# Fitting a minibinder to the DNMT1 BAH domain

The surface covered by this binder runs along exposed strands of the BAH domain of human DNA (cytosine-5)-methyltransferase 1 and onto neighboring loops and short helices. It combines hydrophobic side chains, charged residues and backbone groups available for hydrogen bonding.

Target sequence: HYRKYSDYIKGSNLDAPEPYRIGRIKEIFCPKKSNGRPNETDIKIRVNKFYRPENTHKSTPASYHADINLLYWSDEEAVVDFKAVQGRCTVEYGEDLPECVQVYSMGGPNRFYFLEAYNAKSKSFEDPP

Starting 63-residue binder: MKEEEPLYEVEGNNIKPRPGISKEDEEAIKEFFRKRLDLPEDFDAPDLPAFVIFKEDEEEEEQ

At the start, the binder's first strand paired with target Lys26 and Ile28, while its third strand formed backbone hydrogen bonds with target Arg21, Gly23, Gln86, Gly87 and Cys89. Its helix lay across target Pro38, Ile43 and Phe82.

All structures and outcomes described here were computed, not measured. Mutations always refer to the binder, and each variant was built on and compared with the best design so far, called the baseline.

Variant 1. Relative to the starting baseline, Asp25→Leu/Arg36→Leu/Phe54→Gln/Glu62→Tyr was predicted to bind about equally well and was not kept. The leucines gave up salt bridges to target Lys33 and Glu40. Binder Gln54 retained the backbone bond to target Arg21 but lost the ring's packing against target Ile22, Val47, Val80 and others. Binder Glu3 newly engaged target Lys32, though the contacts do not fully explain why so many losses were tolerated.

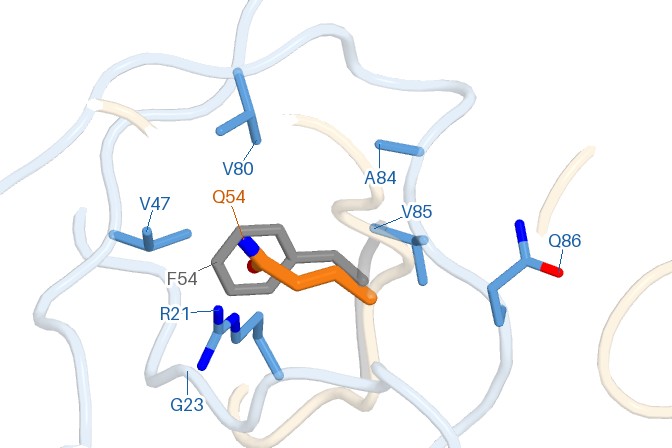
Phe54→Gln is shown near target Arg21, Val47 and Val80, with the old side chain gray, the new one orange and target residues blue. These views use one predicted model apiece and draw its polar contacts as dashes; the text follows the consensus of the predictions, so the two can differ.

Variant 2. In this model, Val52→Ile/Glu56→Pro/Glu60→Val left binding no better or worse, so the baseline stood. Binder Ile52, one carbon larger than valine, met the same target Ile25 and Val85. Binder Pro56 traded salt bridges with target Arg21 and Lys49 for added packing against target Tyr20, suggesting that those charge pairs were replaceable. The new valine only grazed target Lys83.

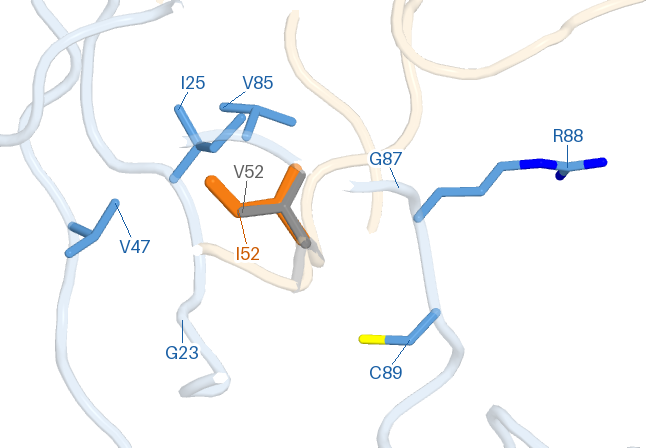
Val52→Ile is shown with target Gly23, Ile25 and Val85.

Variant 3. According to the prediction, Met1→Leu/Arg36→Lys/Glu56→Pro bound better, and it became the baseline. Binder Lys36 stayed against target Phe82 and Val85, lost arginine's salt bridge to target Glu40, and hydrogen-bonded to the backbone of target Val85 instead of Lys83. The proline again rested on target Tyr20 and Arg21. The leucine had no lasting contact, but nearby binder Glu3 and Glu5 gained backbone bonds to target Lys32 and Cys30. That longer strand pairing may have helped, although no single mutation can be credited.

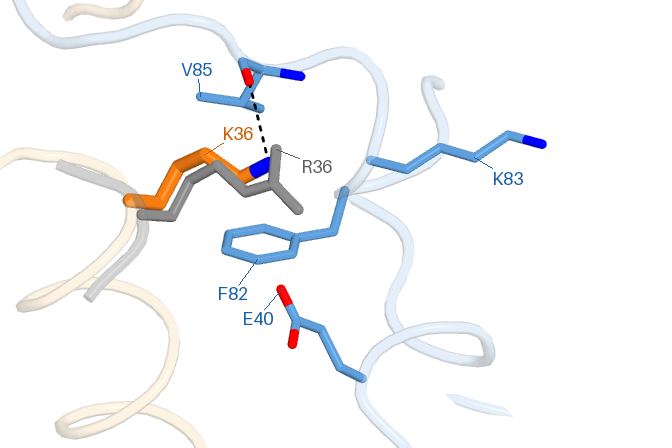
Arg36→Lys is shown with target Glu40, Phe82, Lys83 and Val85.

Variant 4. Swapped into the baseline, Phe32→Leu/Ala50→Gln/Val52→Ile impaired predicted binding and was dropped. In the binder's helix, Leu32 still touched target Glu40 and Phe82 but no longer reached target Asn39 or Ile43. The glutamine gained a hydrogen bond to target Arg24 as binder Gly12 lost its own, and the isoleucine added target Ile45 and Val47. The new contacts apparently did not offset the losses.

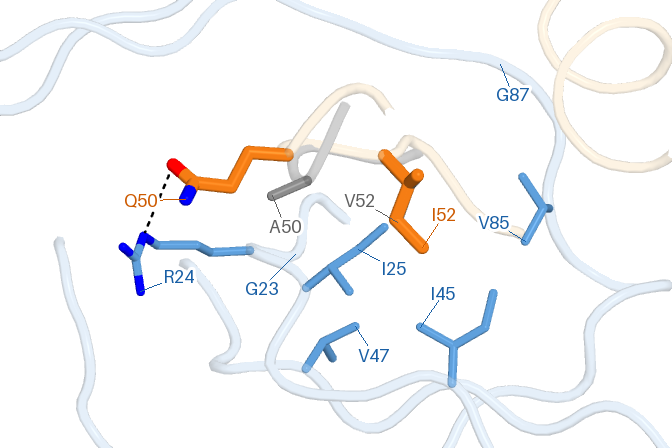
Val52→Ile and Ala50→Gln are shown with target Arg24, Ile25, Ile45 and Val47.

Variant 5. For Phe32→Ile/Phe51→His/Val52→Ile, the computed result was a large loss in affinity, and the baseline stayed. Binder His51 preserved phenylalanine's partners on the third strand, and binder Ile52 added target Ile45. Binder Ile32 lost only target Asn39. These small differences hardly explain the drop, though isoleucine branches close to the backbone and may fit this helix site less well than a flat ring.

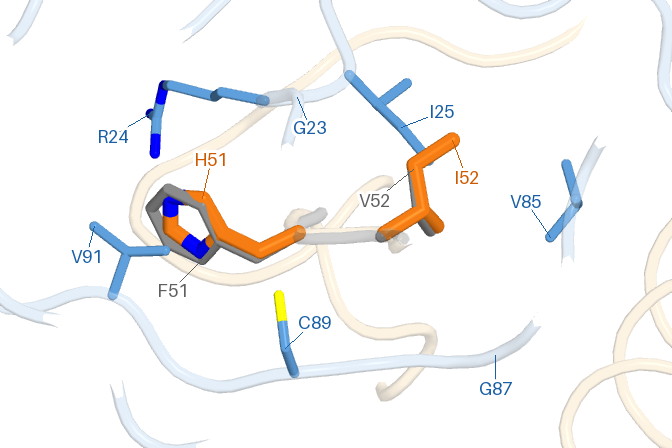
Val52→Ile and Phe51→His are shown with target Arg24, Ile25, Cys89 and Val91.

Variant 6. Against the baseline, Glu3→Gly/Glu4→Tyr/Phe51→Asn/Glu60→Val was predicted to bind slightly better, and all four mutations were carried forward. Where glutamate had touched only target Phe29, binder Tyr4 also spread over target Cys30, Pro31 and Lys44. The glycine kept the backbone bond to target Lys32, and the valine brought the binder's tail onto target Val79 and Val80. Binder Asn51 lost target Phe50 but hydrogen-bonded to target Arg24. Extra packing at both ends of the chain plausibly contributed to the small gain.

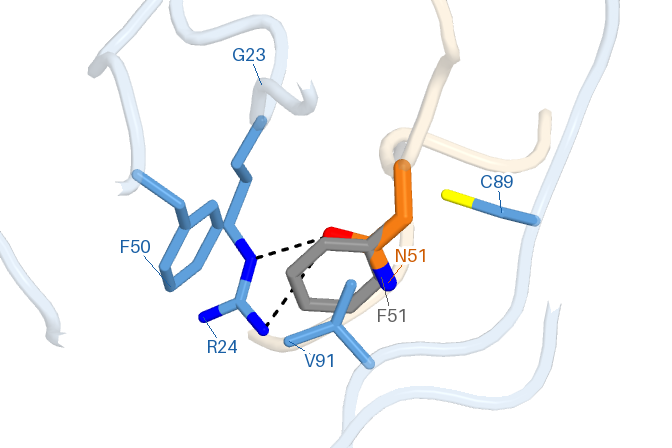
Phe51→Asn is shown with target Arg24, Phe50, Cys89 and Val91.

Variant 7. As modelled, Glu9→Arg/Phe32→Leu/Glu58→Ala left binding about the same and was not adopted. Binder Leu32 again fell short of target Ile43, while the arginine only brushed target Lys26 and Glu27. The alanine removed a negative charge near target Asp81. Relief of that repulsion may have balanced the lost packing, or leucine may simply have cost little.

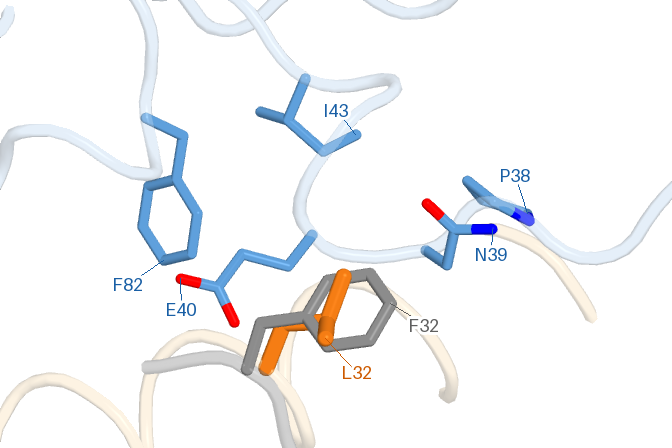
Phe32→Leu is shown with target Asn39, Glu40, Ile43 and Phe82.

Variant 8. By the prediction, Leu1→Met/Ala50→Val/Asn51→His bound much like the baseline, which was retained. Binder Val50 added packing against target Arg24 and Ile25. Binder His51 exchanged the hydrogen bond to target Arg24 for packing against it and target Phe50, while the methionine lost target Phe29. These trades seem to have roughly cancelled.

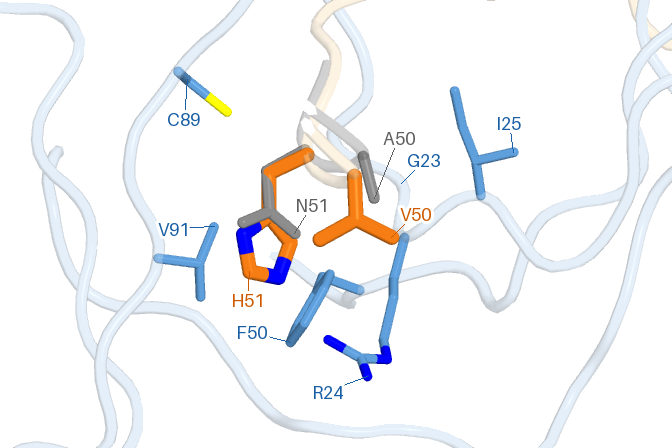
Asn51→His and Ala50→Val are shown with target Arg24, Ile25 and Phe50.

Variant 9. Introducing Tyr8→Trp/Ile53→Met/Glu58→Met sharply impaired predicted binding, and none was kept. Binder Trp8 made tyrosine's contacts with target Ile28. Binder Met53 kept its backbone bonds and added packing against target Tyr2, Gly87 and Asn110, while binder Met58 met target Lys83 and Ala84. The contacts do not explain the loss. One possibility is that flexible methionine supported the third strand less well than strand-favoring isoleucine.

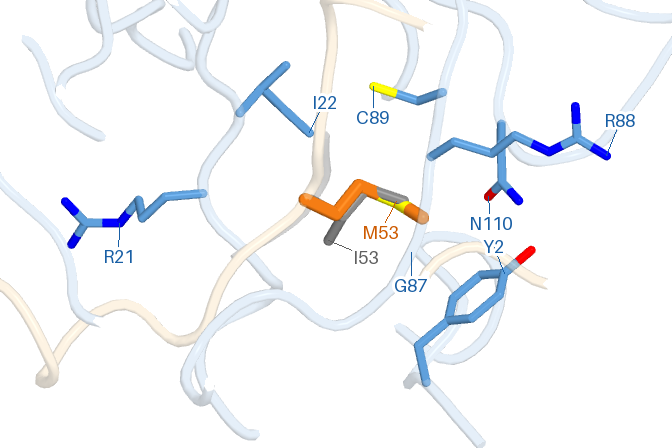
Ile53→Met is shown with target Tyr2, Ile22, Cys89 and Asn110.

Variant 10. For Lys35→Tyr/Ala50→Glu/Asn51→Leu/Val52→Leu, the computed affinity showed no real difference, leaving the baseline in place. Binder Glu50 formed a salt bridge with target Arg24, while binder Leu51 packed against that arginine instead of hydrogen-bonding to it. Binder Leu52 kept valine's partners, and the tyrosine found none. This patch appeared to accept either polar or nonpolar neighbors.

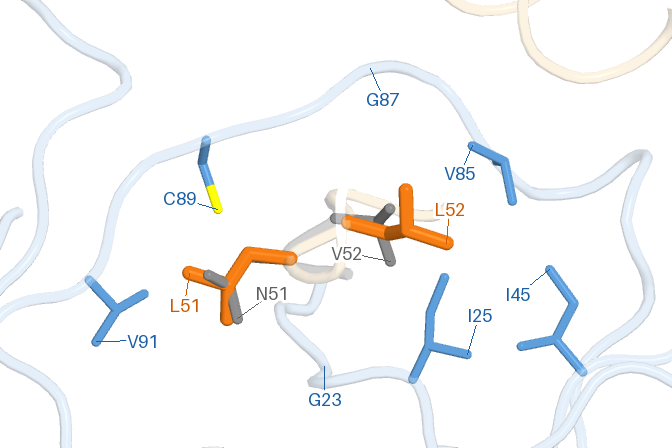
Val52→Leu and Asn51→Leu are shown with target Ile25, Val85, Cys89 and Val91.

Variant 11. Compared with the baseline, Ile15→Ala/Phe32→Leu/Val52→Ile was predicted to bind similarly and was set aside. On the binder's second strand, Ala15 scarcely reached target Ile25 and Ile28, where isoleucine had packed. The leucine lost target Ile43, and binder Ile52 changed no partners. New hydrogen bonds elsewhere, to target Glu92 and Arg88, may have compensated.

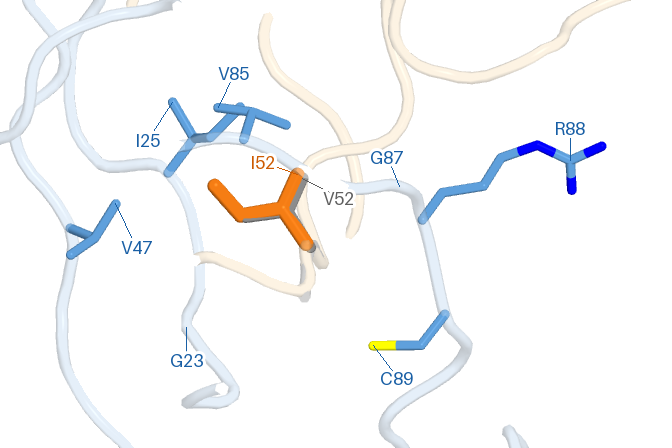
Val52→Ile is shown with target Ile25, Val47 and Val85.

Variant 12. In this model, Asn51→Pro/Lys55→Pro/Asp57→Gly made the binder worse at binding and was discarded. Binder Pro51 kept the backbone bond to target Cys89 but lost the hydrogen bond to target Arg24. Binder Pro55 lost both packing against target Tyr20 and the backbone bond to target Ala84. Proline has no amide hydrogen to donate, which may explain that broken bond. Binder position 57 made no stable contact before or after.

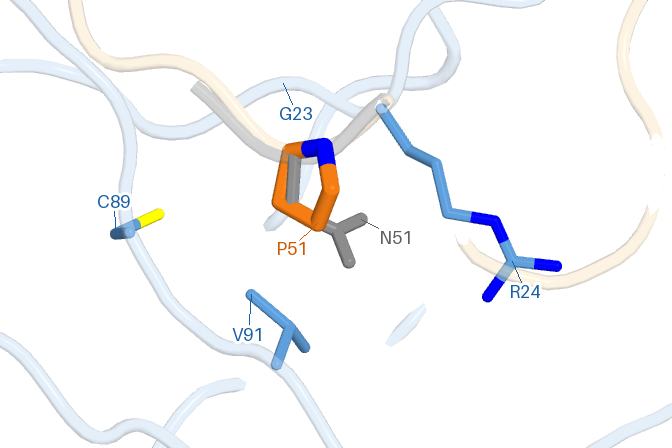
Asn51→Pro is shown with target Arg24, Cys89 and Val91.

Variant 13. According to the prediction, Lys36→Met/Val52→Ile/Val60→Ser bound worse, so the baseline held. In that baseline, binder Lys36 formed a salt bridge with target Glu40; methionine preserved the nearby packing but could not pair charges. The small, polar serine let go of target Val79 and Val80. Either loss could have mattered, whereas the isoleucine kept valine's contacts.

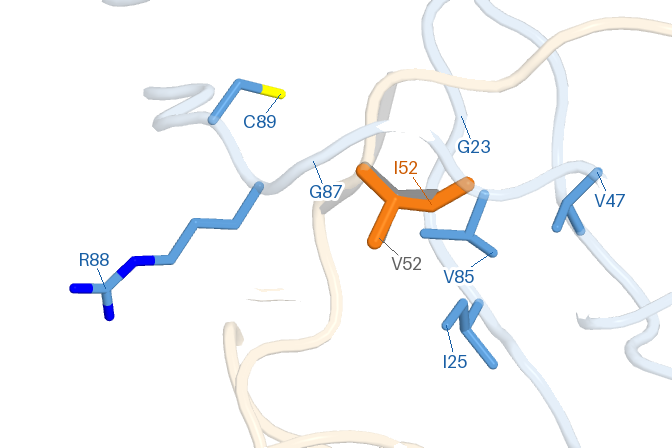
Val52→Ile is shown beside target Gly23, Ile25 and Val85.

Variant 14. Placed in the baseline, Asn13→Lys/Asp25→Gly/Phe32→Ile/Val52→Ile greatly weakened predicted binding and was dropped. Binder Lys13 exchanged a hydrogen bond to target Arg24 for a salt bridge to target Glu92. Binder Ile32 again lost target Asn39, and binder Ile52 kept the usual partners. Binder position 25 had little target contact either way, but a flexible glycine there, together with isoleucine two turns along, may have unsettled the helix.

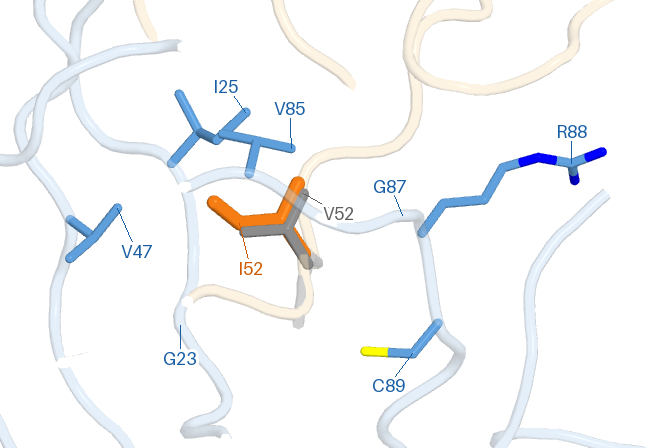
Val52→Ile is shown with target Ile25, Val85 and Gly87.

Variant 15. For Gly3→Glu/Tyr4→Glu/Glu9→Arg/Phe32→Ile, the calculation indicated a large loss in affinity, and the baseline remained. Binder Glu4 only skimmed the surface tyrosine had covered, and the backbone bonds to target Lys32 and Cys30 disappeared, although the arginine gained a salt bridge to target Glu27. Binder Ile32 kept all of phenylalanine's partners. A loosened first strand is a plausible cause, but this was also the third steep decline involving Phe32→Ile.

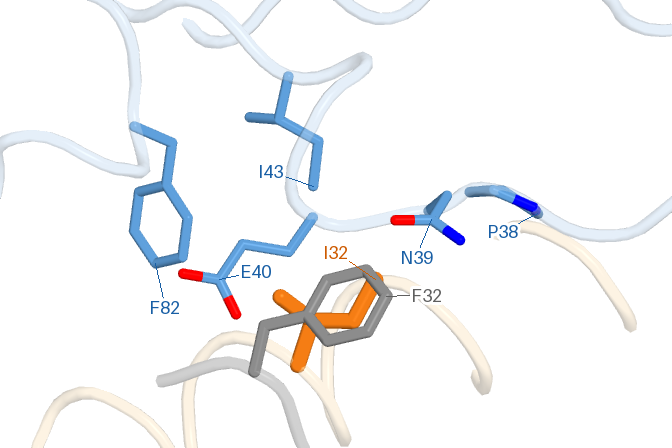
Phe32→Ile is shown with target Pro38, Asn39, Ile43 and Phe82.

Variant 16. Relative to the baseline, Pro6→Leu/Val52→Ile/Glu58→Ser was predicted to bind better and took its place. Binder Leu6 touched target Glu27 as well as Phe29, and leucine generally suits a strand better than proline. The serine removed the like-charge pairing with target Asp81. Binder Ile52 kept valine's contacts and had already appeared in neutral and poorer variants, so the other two mutations seem likelier contributors, though neither was tested alone.

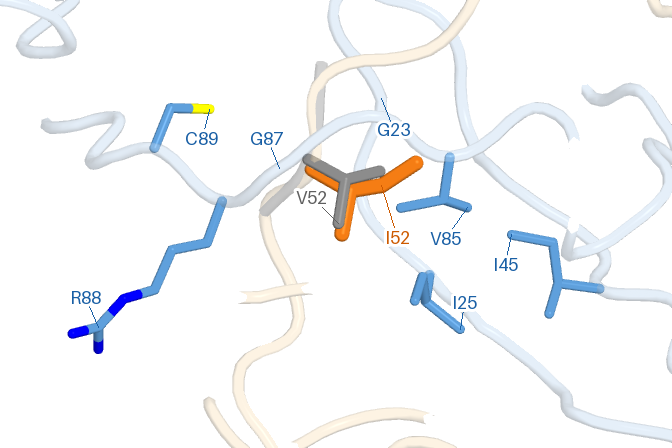
Val52→Ile is shown with target Ile25, Ile45 and Val85.

Variant 17. As modelled, Tyr4→Glu/Phe32→Asn/Phe33→Leu/Ser58→Tyr left the binder far worse at binding and was rejected. Binder Asn32 lost target Pro38, Asn39 and Ile43, and binder Leu33 lost target Ile25. The glutamate gained a salt bridge to target Arg46 but surrendered most of tyrosine's packing. Binder Tyr58 reached target Lys49 and Ala78, apparently too little to make up for removing three aromatic rings elsewhere.

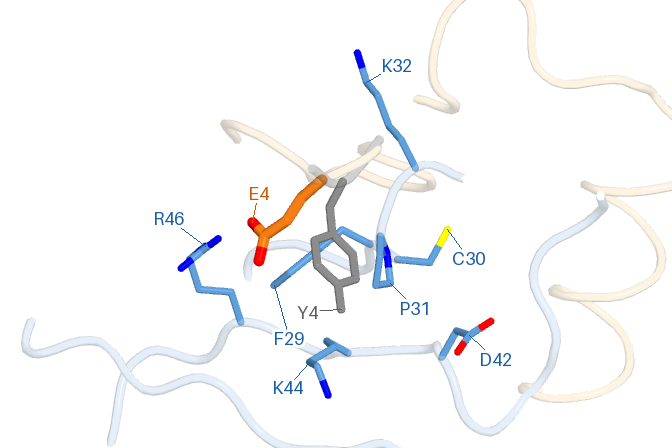
Tyr4→Glu is shown with target Phe29, Pro31, Lys44 and Arg46.

Variant 18. By the prediction, Glu9→Gln/Phe32→Arg/Phe54→Asp/Val60→Tyr bound far worse and was not kept. The binder could not be placed reliably, so its new contacts are unknown. Previously, binder Phe32 had covered target Ile43 and Phe82, and binder Phe54 had covered target Ile22, Val47 and Val80. Putting charges into both hydrophobic patches may have been too costly, because burying a charge strips away its surrounding water.

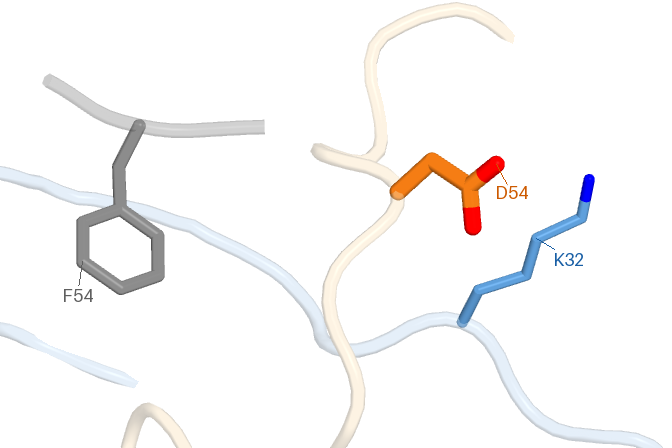
Phe54→Asp is shown with target Lys32, the old binder overlaid on the new pose.

Variant 19. Swapped into the baseline, Tyr8→Phe/Lys36→Arg/Ala50→Ile/Ser58→Glu reduced predicted binding and was left behind. The phenylalanine kept tyrosine's contacts, the arginine shifted its packing from target Val85 to Lys83, the isoleucine met target Arg24, and the glutamate touched target Ala84. Elsewhere, binder Ile15 and Ile29 both lost target Ile28, so the cost may have been indirect.

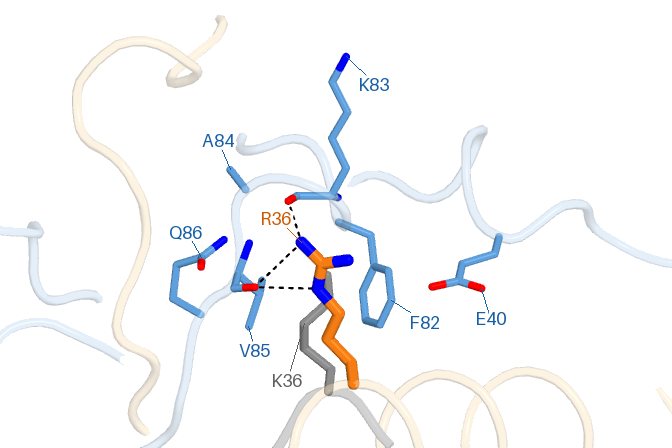
Lys36→Arg is shown with target Phe82, Lys83 and Val85.

Variant 16 was the best design overall, with a confidently modelled interface and far better predicted binding than the start. It carried Met1→Leu/Glu3→Gly/Glu4→Tyr/Pro6→Leu/Arg36→Lys/Phe51→Asn/Val52→Ile/Glu56→Pro/Glu58→Ser/Glu60→Val.

Final sequence: LKGYELLYEVEGNNIKPRPGISKEDEEAIKEFFRKKLDLPEDFDAPDLPANIIFKPDSEVEEQ

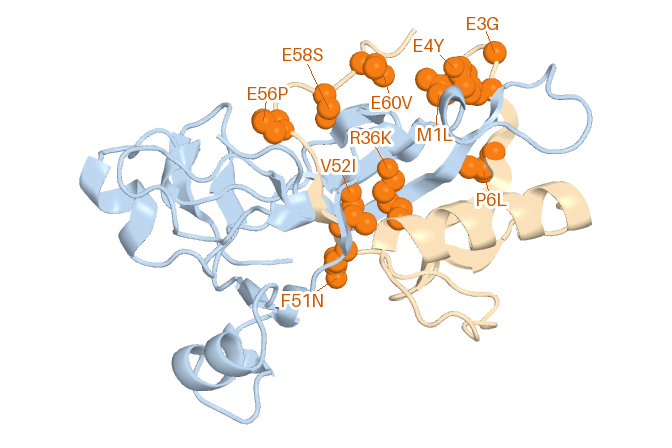
The final complex is shown with the target pale blue, the binder pale orange and side chains that differ from the start as orange spheres.

What does this target want from a binder? Because mutations came in groups, the preferences at single positions are inferences. The predictions favor backbone pairing on two fronts: binder residues 3 to 10 along target Lys26 to Lys32, and binder residues 50 to 55 between target Arg21 to Ile25 and Ala84 to Cys89. They also favor aromatic packing, with binder Phe32 and Phe33 around target Phe82, and binder Tyr4 over target Phe29 and Pro31.

Elsewhere on the binder, they favor Ile53, Lys36, Leu6, Pro56, a small neutral residue at 58 and Val60 against target Val79. Binder position 52 accepted valine, isoleucine or leucine, and positions 50 and 51 took varied chemistry. Leucine at 32 and glutamine at 54 were tolerated in some combinations, although the best design kept both phenylalanines.

The binder changes to avoid, on these predictions, are isoleucine or a polar residue at 32, charges at 32 and 54 together, glutamate in place of Tyr4, methionine at 53, and proline at 55, where the backbone hydrogen-bonds to the target.